The target is an esterase/lipase from an unclassified Methylibium, and the sequence used here may be just one domain of the enzyme. Its binding site is a largely hydrophobic surface, where an exposed β-strand lies between helices. The starting design is a 65-residue minibinder that pairs a strand with the target's and rests helices on either side. All structures and changes in binding described here come from computer prediction, not from experiment.

Target sequence: MSLGAMVALAWAHAQPRELAAAVLINTSLRPFGAFHQRLRPSQYATLLRLALSDADAAEWERSILAMTSRRCFEEAEHDALLGAWTAWRRECPVSRANALRQLLAAARFRAPPLRPPVPLLVLASARDALVDPHCSRRLAQAWALPIAEHPTAGHDLPLDDGPWVAQQVERFVCTSKAL

Starting binder: SMKEFFKSLKKILKKAFGTSNVQFNKDGSSFVVLFFSSEDAKERYEKWAKANGVPIPKPFPEFLN

Folding the sequences together gives this model.
């Protein structure tokens, strides 16, 4: 679910002085992009299996990492990441009903009709296997926002190349001094 | 690491806006980074987001090494 993005955009619209800036990373919003771009068909089977199965926390997190990351992890780093994510999921489980509800909400969520009156940066991953980068391109075009595209990262862009993300944010805030 | 990424974002925010109040939101299929104007603004957002069904984000998991 893009509930976090929906709530963040609503807050930016309602309380613009509370935010200095926001960064939208691989965001899927209606009407920016067709449904099959907002959720790529190559992932439907995996998402359906996760929604319908009794996958334990470890299997769930392994599947999410495989869908969302293009990074080649060393084995120790891979195991540590999955261990930490699995522990978090066991502490904060999401029911199947909530997972389905979140998926349906993400597929139906519409952007507000007007751009929020806060500085916004759009980051997209060209190799995102979950959300087509056309979604971010259309969003940036519609709201006349700066956009930067990572050529090889997956959907979880900060995981795949956090330093690149930090660099783009720094460039954005330095050129947006009127903030 | 995600810890280093978050640290870098805080440095950028402090340099640009004089505060280090940042939230990284990893809910559903979207990632949003919010740069708040103050710690009070961040707290107000967190209360409002929780009331609207967005869980308060846990700190990023750290690699065990």
């Amino acid at each position: 679910m893009s509930l976090g993005a929906m709530v963040a955009l609503a807050w930016a619209h309602a309380q613009p002085r509370e935010l200095a800036a926001a960064v939208l990373i691989n965001t899927s919003l209606r009407p920016f992009g067709a449904f099959h771009q907002r959720l790529r068909p190559s992932q439907y089977a995996t998402l359906l299996r996760l929604a319908l199965s009794d996958a334990d926390a470890a299997e769930w997190e392994r599947s999410i990492l495989a869908m969302t990351s293009r990074r080649c992890f060393e084995e120790a780093e891979h195991d540590a990441l999955l261990g930490a994510w699995t522990a978090w999921r066991r502490e904060c489980p999401v029911s199947r009903a909530n997972a389905l509800r979140q998926l349906l909400a993400a597929a139906r969520f519409r952007a507000p009709p007007l751009r929020p009156p806060v500085p916004l940066l759009v980051l997209a991953s060209a190799r995102d296997a979950l959300v087509d980068p056309h979604c971010s391109r259309r969003l940036a075009q519609a709201w006349a926002l700066p956009i930067a595209e990572h050529p090889t990262a997956g959907h979880d862009l900060p995981l795949d190349d956090g330093p690149w993300v930090a660099q783009q944010v720094e460039r954005f805030v330095c050129t947006s001094k009127a903030l | 690491s995600m810890k280093e990424f978050f640290k870098s974002l805080k440095k950028i925010l402090k340099k640009a806006f004089g505060t280090s109040n940042v939230q990284f939101n990893k809910d559903g299929s979207s990632f949003v980074v919010l740069f708040f104007s103050s710690e009070d603004a961040k707290e107000r957002y967190e209360k409002w987001a929780k009331a609207n069904g967005v869980p308060i984000p846990k700190p990023f998991p750290e690699f065990l090494n």

Each round makes replacements in the binder and compares the result with the reference, the best design so far.

## Round 1

F31I+S37T makes predicted binding much stronger. Binder I31 keeps the backbone pairing with target I25 and the packing on I25 and D156, though it gives up H155. At the strand's other end, T37 preserves the serine's hydrogen bonds to the backbone of target R17 and E18 and adds packing on E18, L19 and A20.

Both new residues are β-branched, which suits an extended backbone, and threonine adds a methyl group without sacrificing the hydroxyl. Either replacement could be responsible, and both enter the reference.

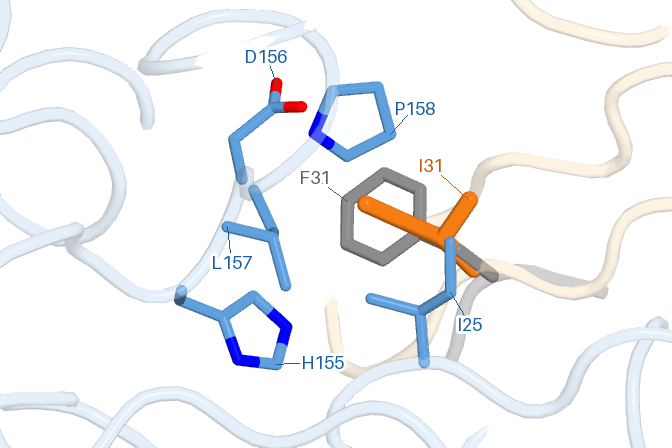
F31I, with the old side chain in gray, the new one in orange, and target I25, H155, D156, L157 and P158 in blue. In every panel, a dashed line is a polar contact in that particular model; the description keeps to bonds found in a majority of the models.

## Round 2

V33Y+F36Y is a poorer predicted binder. Binder Y33 still pairs with target V23 and now also reaches I25 and P158, while Y36 lies against target L19 as the phenylalanine did. More contact is not necessarily better: a large, polar-tipped ring may fit awkwardly among these nonpolar residues. The reference is unchanged.

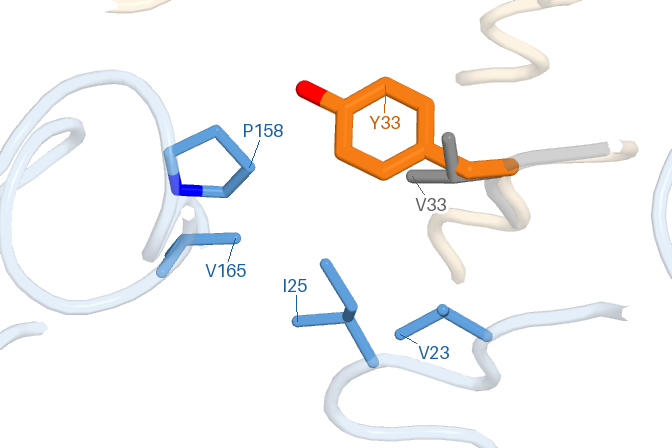
V33Y beside target V23, I25, P158 and V165.

## Round 3

With F17Y+W48F, predicted binding is stronger. Binder Y17 adds target A21 to its existing contacts with A20 and V173. The smaller ring of F48 loses target A10 but stays on V7 and W11. Aromatic packing thus survives at both positions, perhaps with a better fit, although their contributions cannot be separated. Both replacements are carried forward.

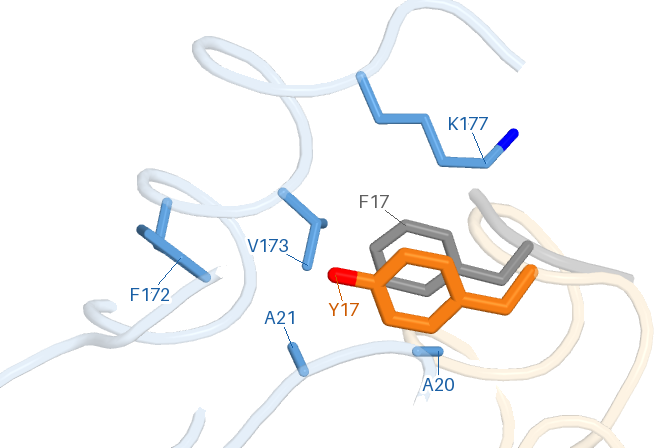
F17Y among target A20, A21, F172, V173 and K177.

## Round 4

N25Q+F60M gives weaker predicted binding. Binder N25 only grazes target A8, whereas the longer glutamine rests on G4 and hydrogen-bonds to its backbone. M60 loses the phenylalanine's faint contact with target P158. Elsewhere in that binder loop, P57 loses its hydrogen bond to target W88, and F63 leaves A80 and L81. A disturbed loop may outweigh the new bond, and the pair is dropped.

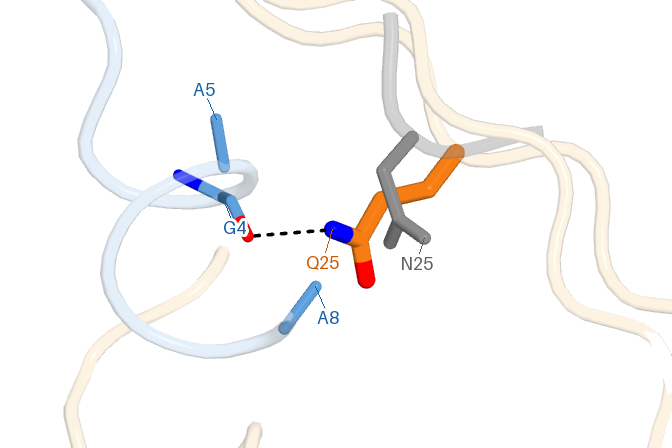
N25Q near target G4, A5 and A8.

## Round 5

L34N+F60M is also a poorer predicted binder. Binder L34 spans target A8 and L19, but asparagine keeps only L19, and M60 again finds no lasting contact. A polar amide is plausibly a poor substitute for leucine on this nonpolar patch, though the methionine may share the cost. The reference stands.

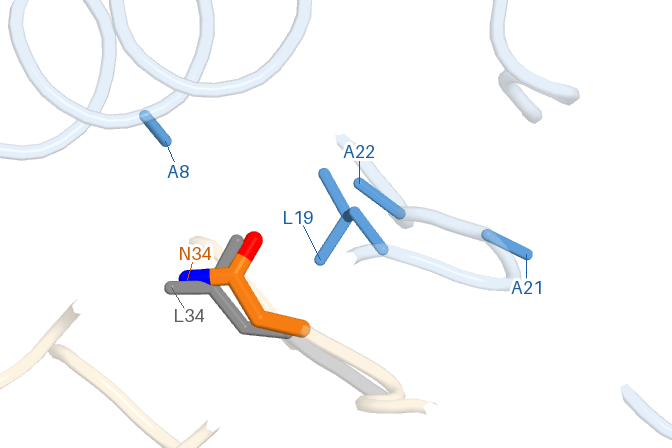
L34N with target A8, L19, A21 and A22.

## Round 6

Predicted binding is weaker for N25Q+L34N. Binder Q25 again bonds to target G4, while N34 again loses A8 and binder T37 slips off target L19. Every pairing of N25Q, L34N and F60M has now fallen short, but without single replacements the cost cannot be assigned to any one. This pair is also set aside.

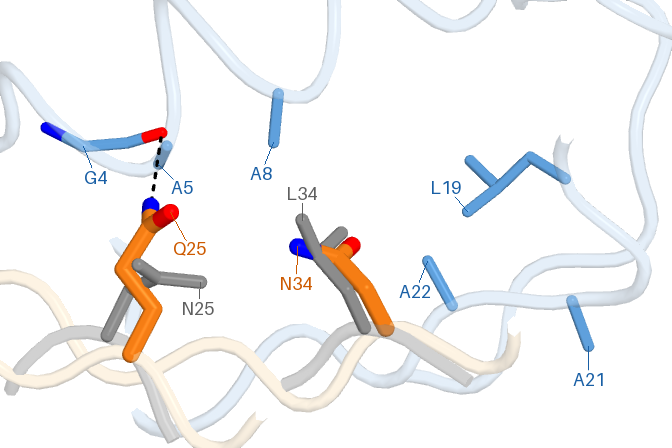
L34N and N25Q with target G4, A5, A8, L19, A21 and A22.

## Round 7

Q23H+E39D yields a poorer predicted binder. Neither position has a persistent target contact before or after, so local contacts do not explain the result. The effect may be indirect: aspartate favors a helix less than glutamate does, and the binder's terminal N65 loses hydrogen bonds to target R71 and E77. Neither replacement is kept.

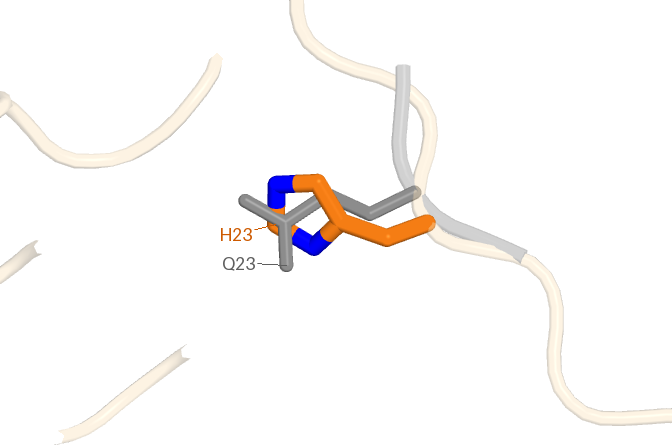
Q23H, with no target residue close enough to be drawn.

## Round 8

S30R+R44K weakens predicted binding. Binder S30 lightly brushes several target residues, whereas arginine packs against A5, T27 and A106 and bonds to the backbone of S28 and A106. K44 retains the contact with target W11 and the salt bridge to E18.

However, binder D27 loses its hydrogen bond to target S2, and I31 loses its packing on D156. The bulky arginine may gain contacts at its neighbors' expense. The reference remains in place.

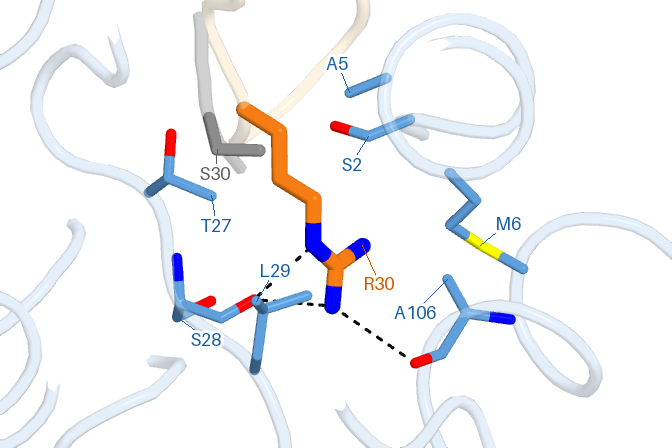
S30R surrounded by target S2, A5, M6, T27, S28, L29 and A106.

## Round 9

D27A+K58V is a poorer predicted binder than the reference. Binder D27 hydrogen-bonds to target S2, while alanine makes no lasting contact. Binder K58 forms a salt bridge with target E61 and lies against W85 and W88, but the short, uncharged valine retains only W88. Either loss of polar interactions could account for the decline, and the pair is discarded.

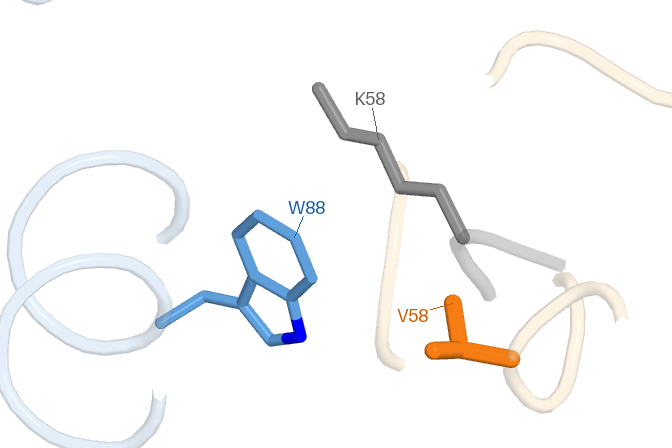
K58V beside target W88, with the old binder overlaid on the new pose.

## Round 10

With A16T+A41V, predicted binding is much weaker. The local contacts hardly show why: binder T16 still touches target V173 and bonds through its backbone to K177, and V41 still touches E18. Both replacements put β-branched residues into helices, where they are less favorable than alanine and need more room. Such strain might explain why binder R44 leaves target W11. Both alanines stay.

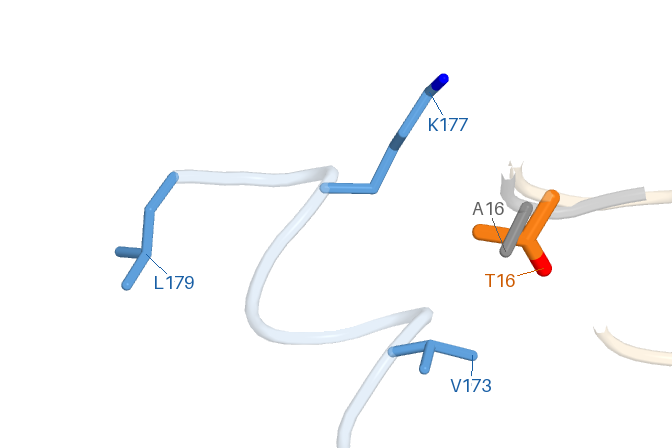
A16T next to target V173, K177 and L179.

## Round 11

P59V+F63H makes a poorer predicted binder. Binder P59 packs against target W85 and W88 and makes a backbone hydrogen bond to W85, all of which valine loses. F63 covers target A80, L81 and A84, while the more polar histidine merely skims A84 and W88. Binder I56 and P57 also lose their bonds to W88, suggesting that the loop has loosened. The reference is retained.

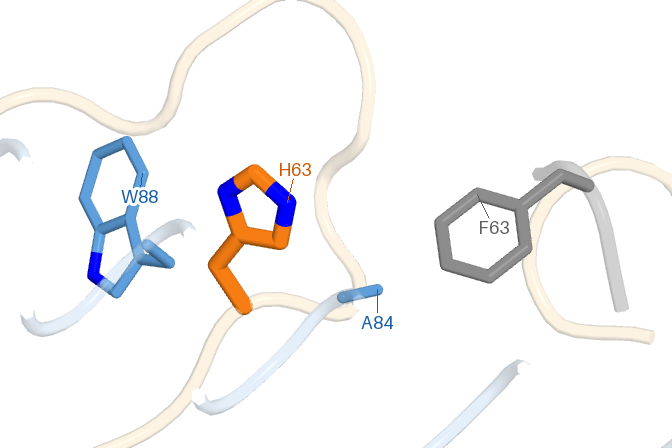
F63H near target A84 and W88, with the old binder overlaid on the new pose.

## Round 12

Predicted binding is far weaker with F5L+F35M. Binder L5 keeps the phenylalanine's contacts with target G162, V165 and A166 and adds P158. M35 preserves the backbone pairing with target A20 and A21, but loses packing on V23 and V169. A flexible methionine probably fills this space between strand and helix less well than a broad ring, although F5L may contribute too. Neither is adopted.

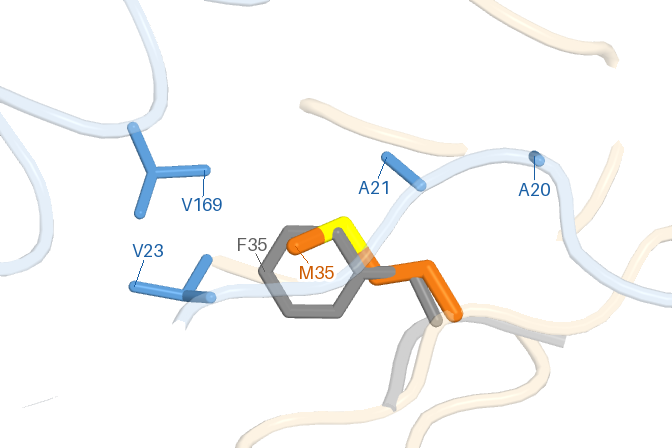
F35M facing target A20, A21, V23 and V169.

## Round 13

V33D+Y45I is a much poorer predicted binder. No reliable binding pose emerges, so its contacts cannot be read. In the reference, binder V33 pairs with target V23, and Y45 covers V7, A8 and W11. Aspartate would put a charge on a hydrophobic strand, and isoleucine would remove an aromatic surface. Either could be disruptive, and the reference stands.

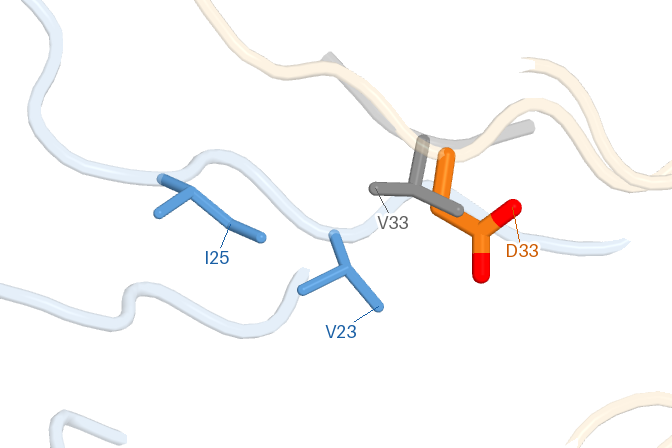
V33D with target V23 and I25.

## Round 14

L13V+N25Q is a better predicted binder. Binder V13 gives up the leucine's marginal contact with target V169. Q25 once more reaches target G4, packing on it and bonding to its backbone. Nearby, binder S30 gains a bond to the backbone of target A5, and I31 adds H155 and P158.

The same glutamine contacts appear in rounds 4 and 6, so they alone cannot explain the gain. The accompanying replacement seems to matter, and the smaller valine may let its helix settle more comfortably. This design becomes the reference.

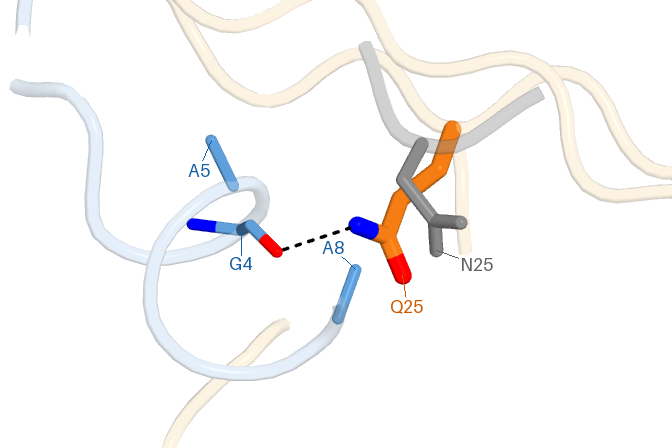
N25Q alongside target G4, A5 and A8.

## Round 15

A16K+F35M gives much weaker predicted binding. Binder K16 stays on target V173 and bonds to the backbone of V173 and S176, but loses the backbone bond to K177. M35 again loses target V23 and V169, this time picking up V173. Both designs containing F35M suffer large predicted losses, which points to the missing ring, but both also carry a second replacement. The pair is not kept.

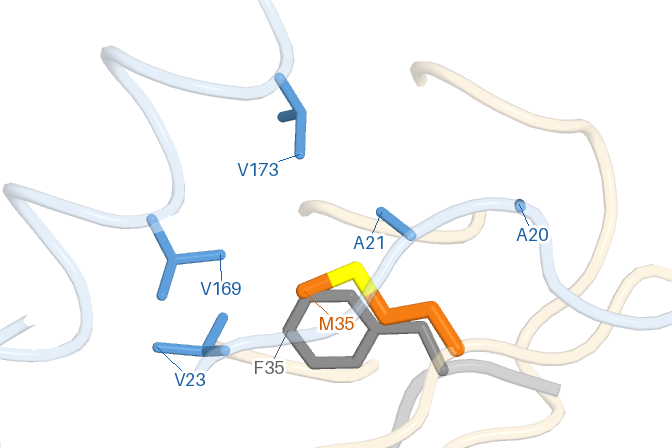
F35M amid target A20, A21, V23, V169 and V173.

## The resulting design

The best design comes from round 14 and carries L13V+F17Y+N25Q+F31I+S37T+W48F. It is a much better predicted binder than the starting design, and its interface is modelled with confidence.

Final binder: SMKEFFKSLKKIVKKAYGTSNVQFQKDGSSIVVLFFTSEDAKERYEKFAKANGVPIPKPFPEFLN

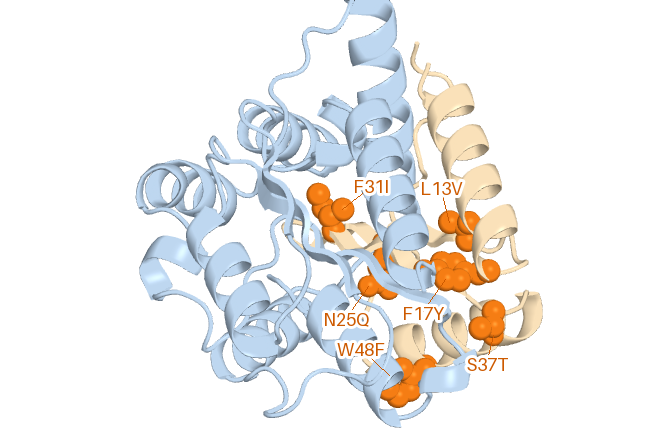
The final complex, with the target in pale blue, the binder in pale orange, and side chains that differ from the start as orange spheres.

## What the target wants

The predictions favor a binder strand, positions 31 to 37, that pairs with the target backbone from E18 to I25. Within it, they favor compact hydrophobic residues at 31 and 33, leucine at 34, threonine at 37, and phenylalanine at 35 reaching target V23 and V169.

On the flanking helices, the preferred designs place aromatic binder residues 5 and 17 near target V165 and V173, and 45 and 48 against V7 and W11, with alanines at 16 and 41. In the binder's tail, K58 supplies a positive charge for target E61, P59 rests on W85 and W88, and F63 covers A80, L81 and A84.

Because replacements come in pairs, these individual preferences remain inferences. The predictions argue against polar or charged residues on the hydrophobic patches, larger side chains at the two helical alanines, and loss of the ring at 35. They also caution against judging a replacement by its new contacts alone.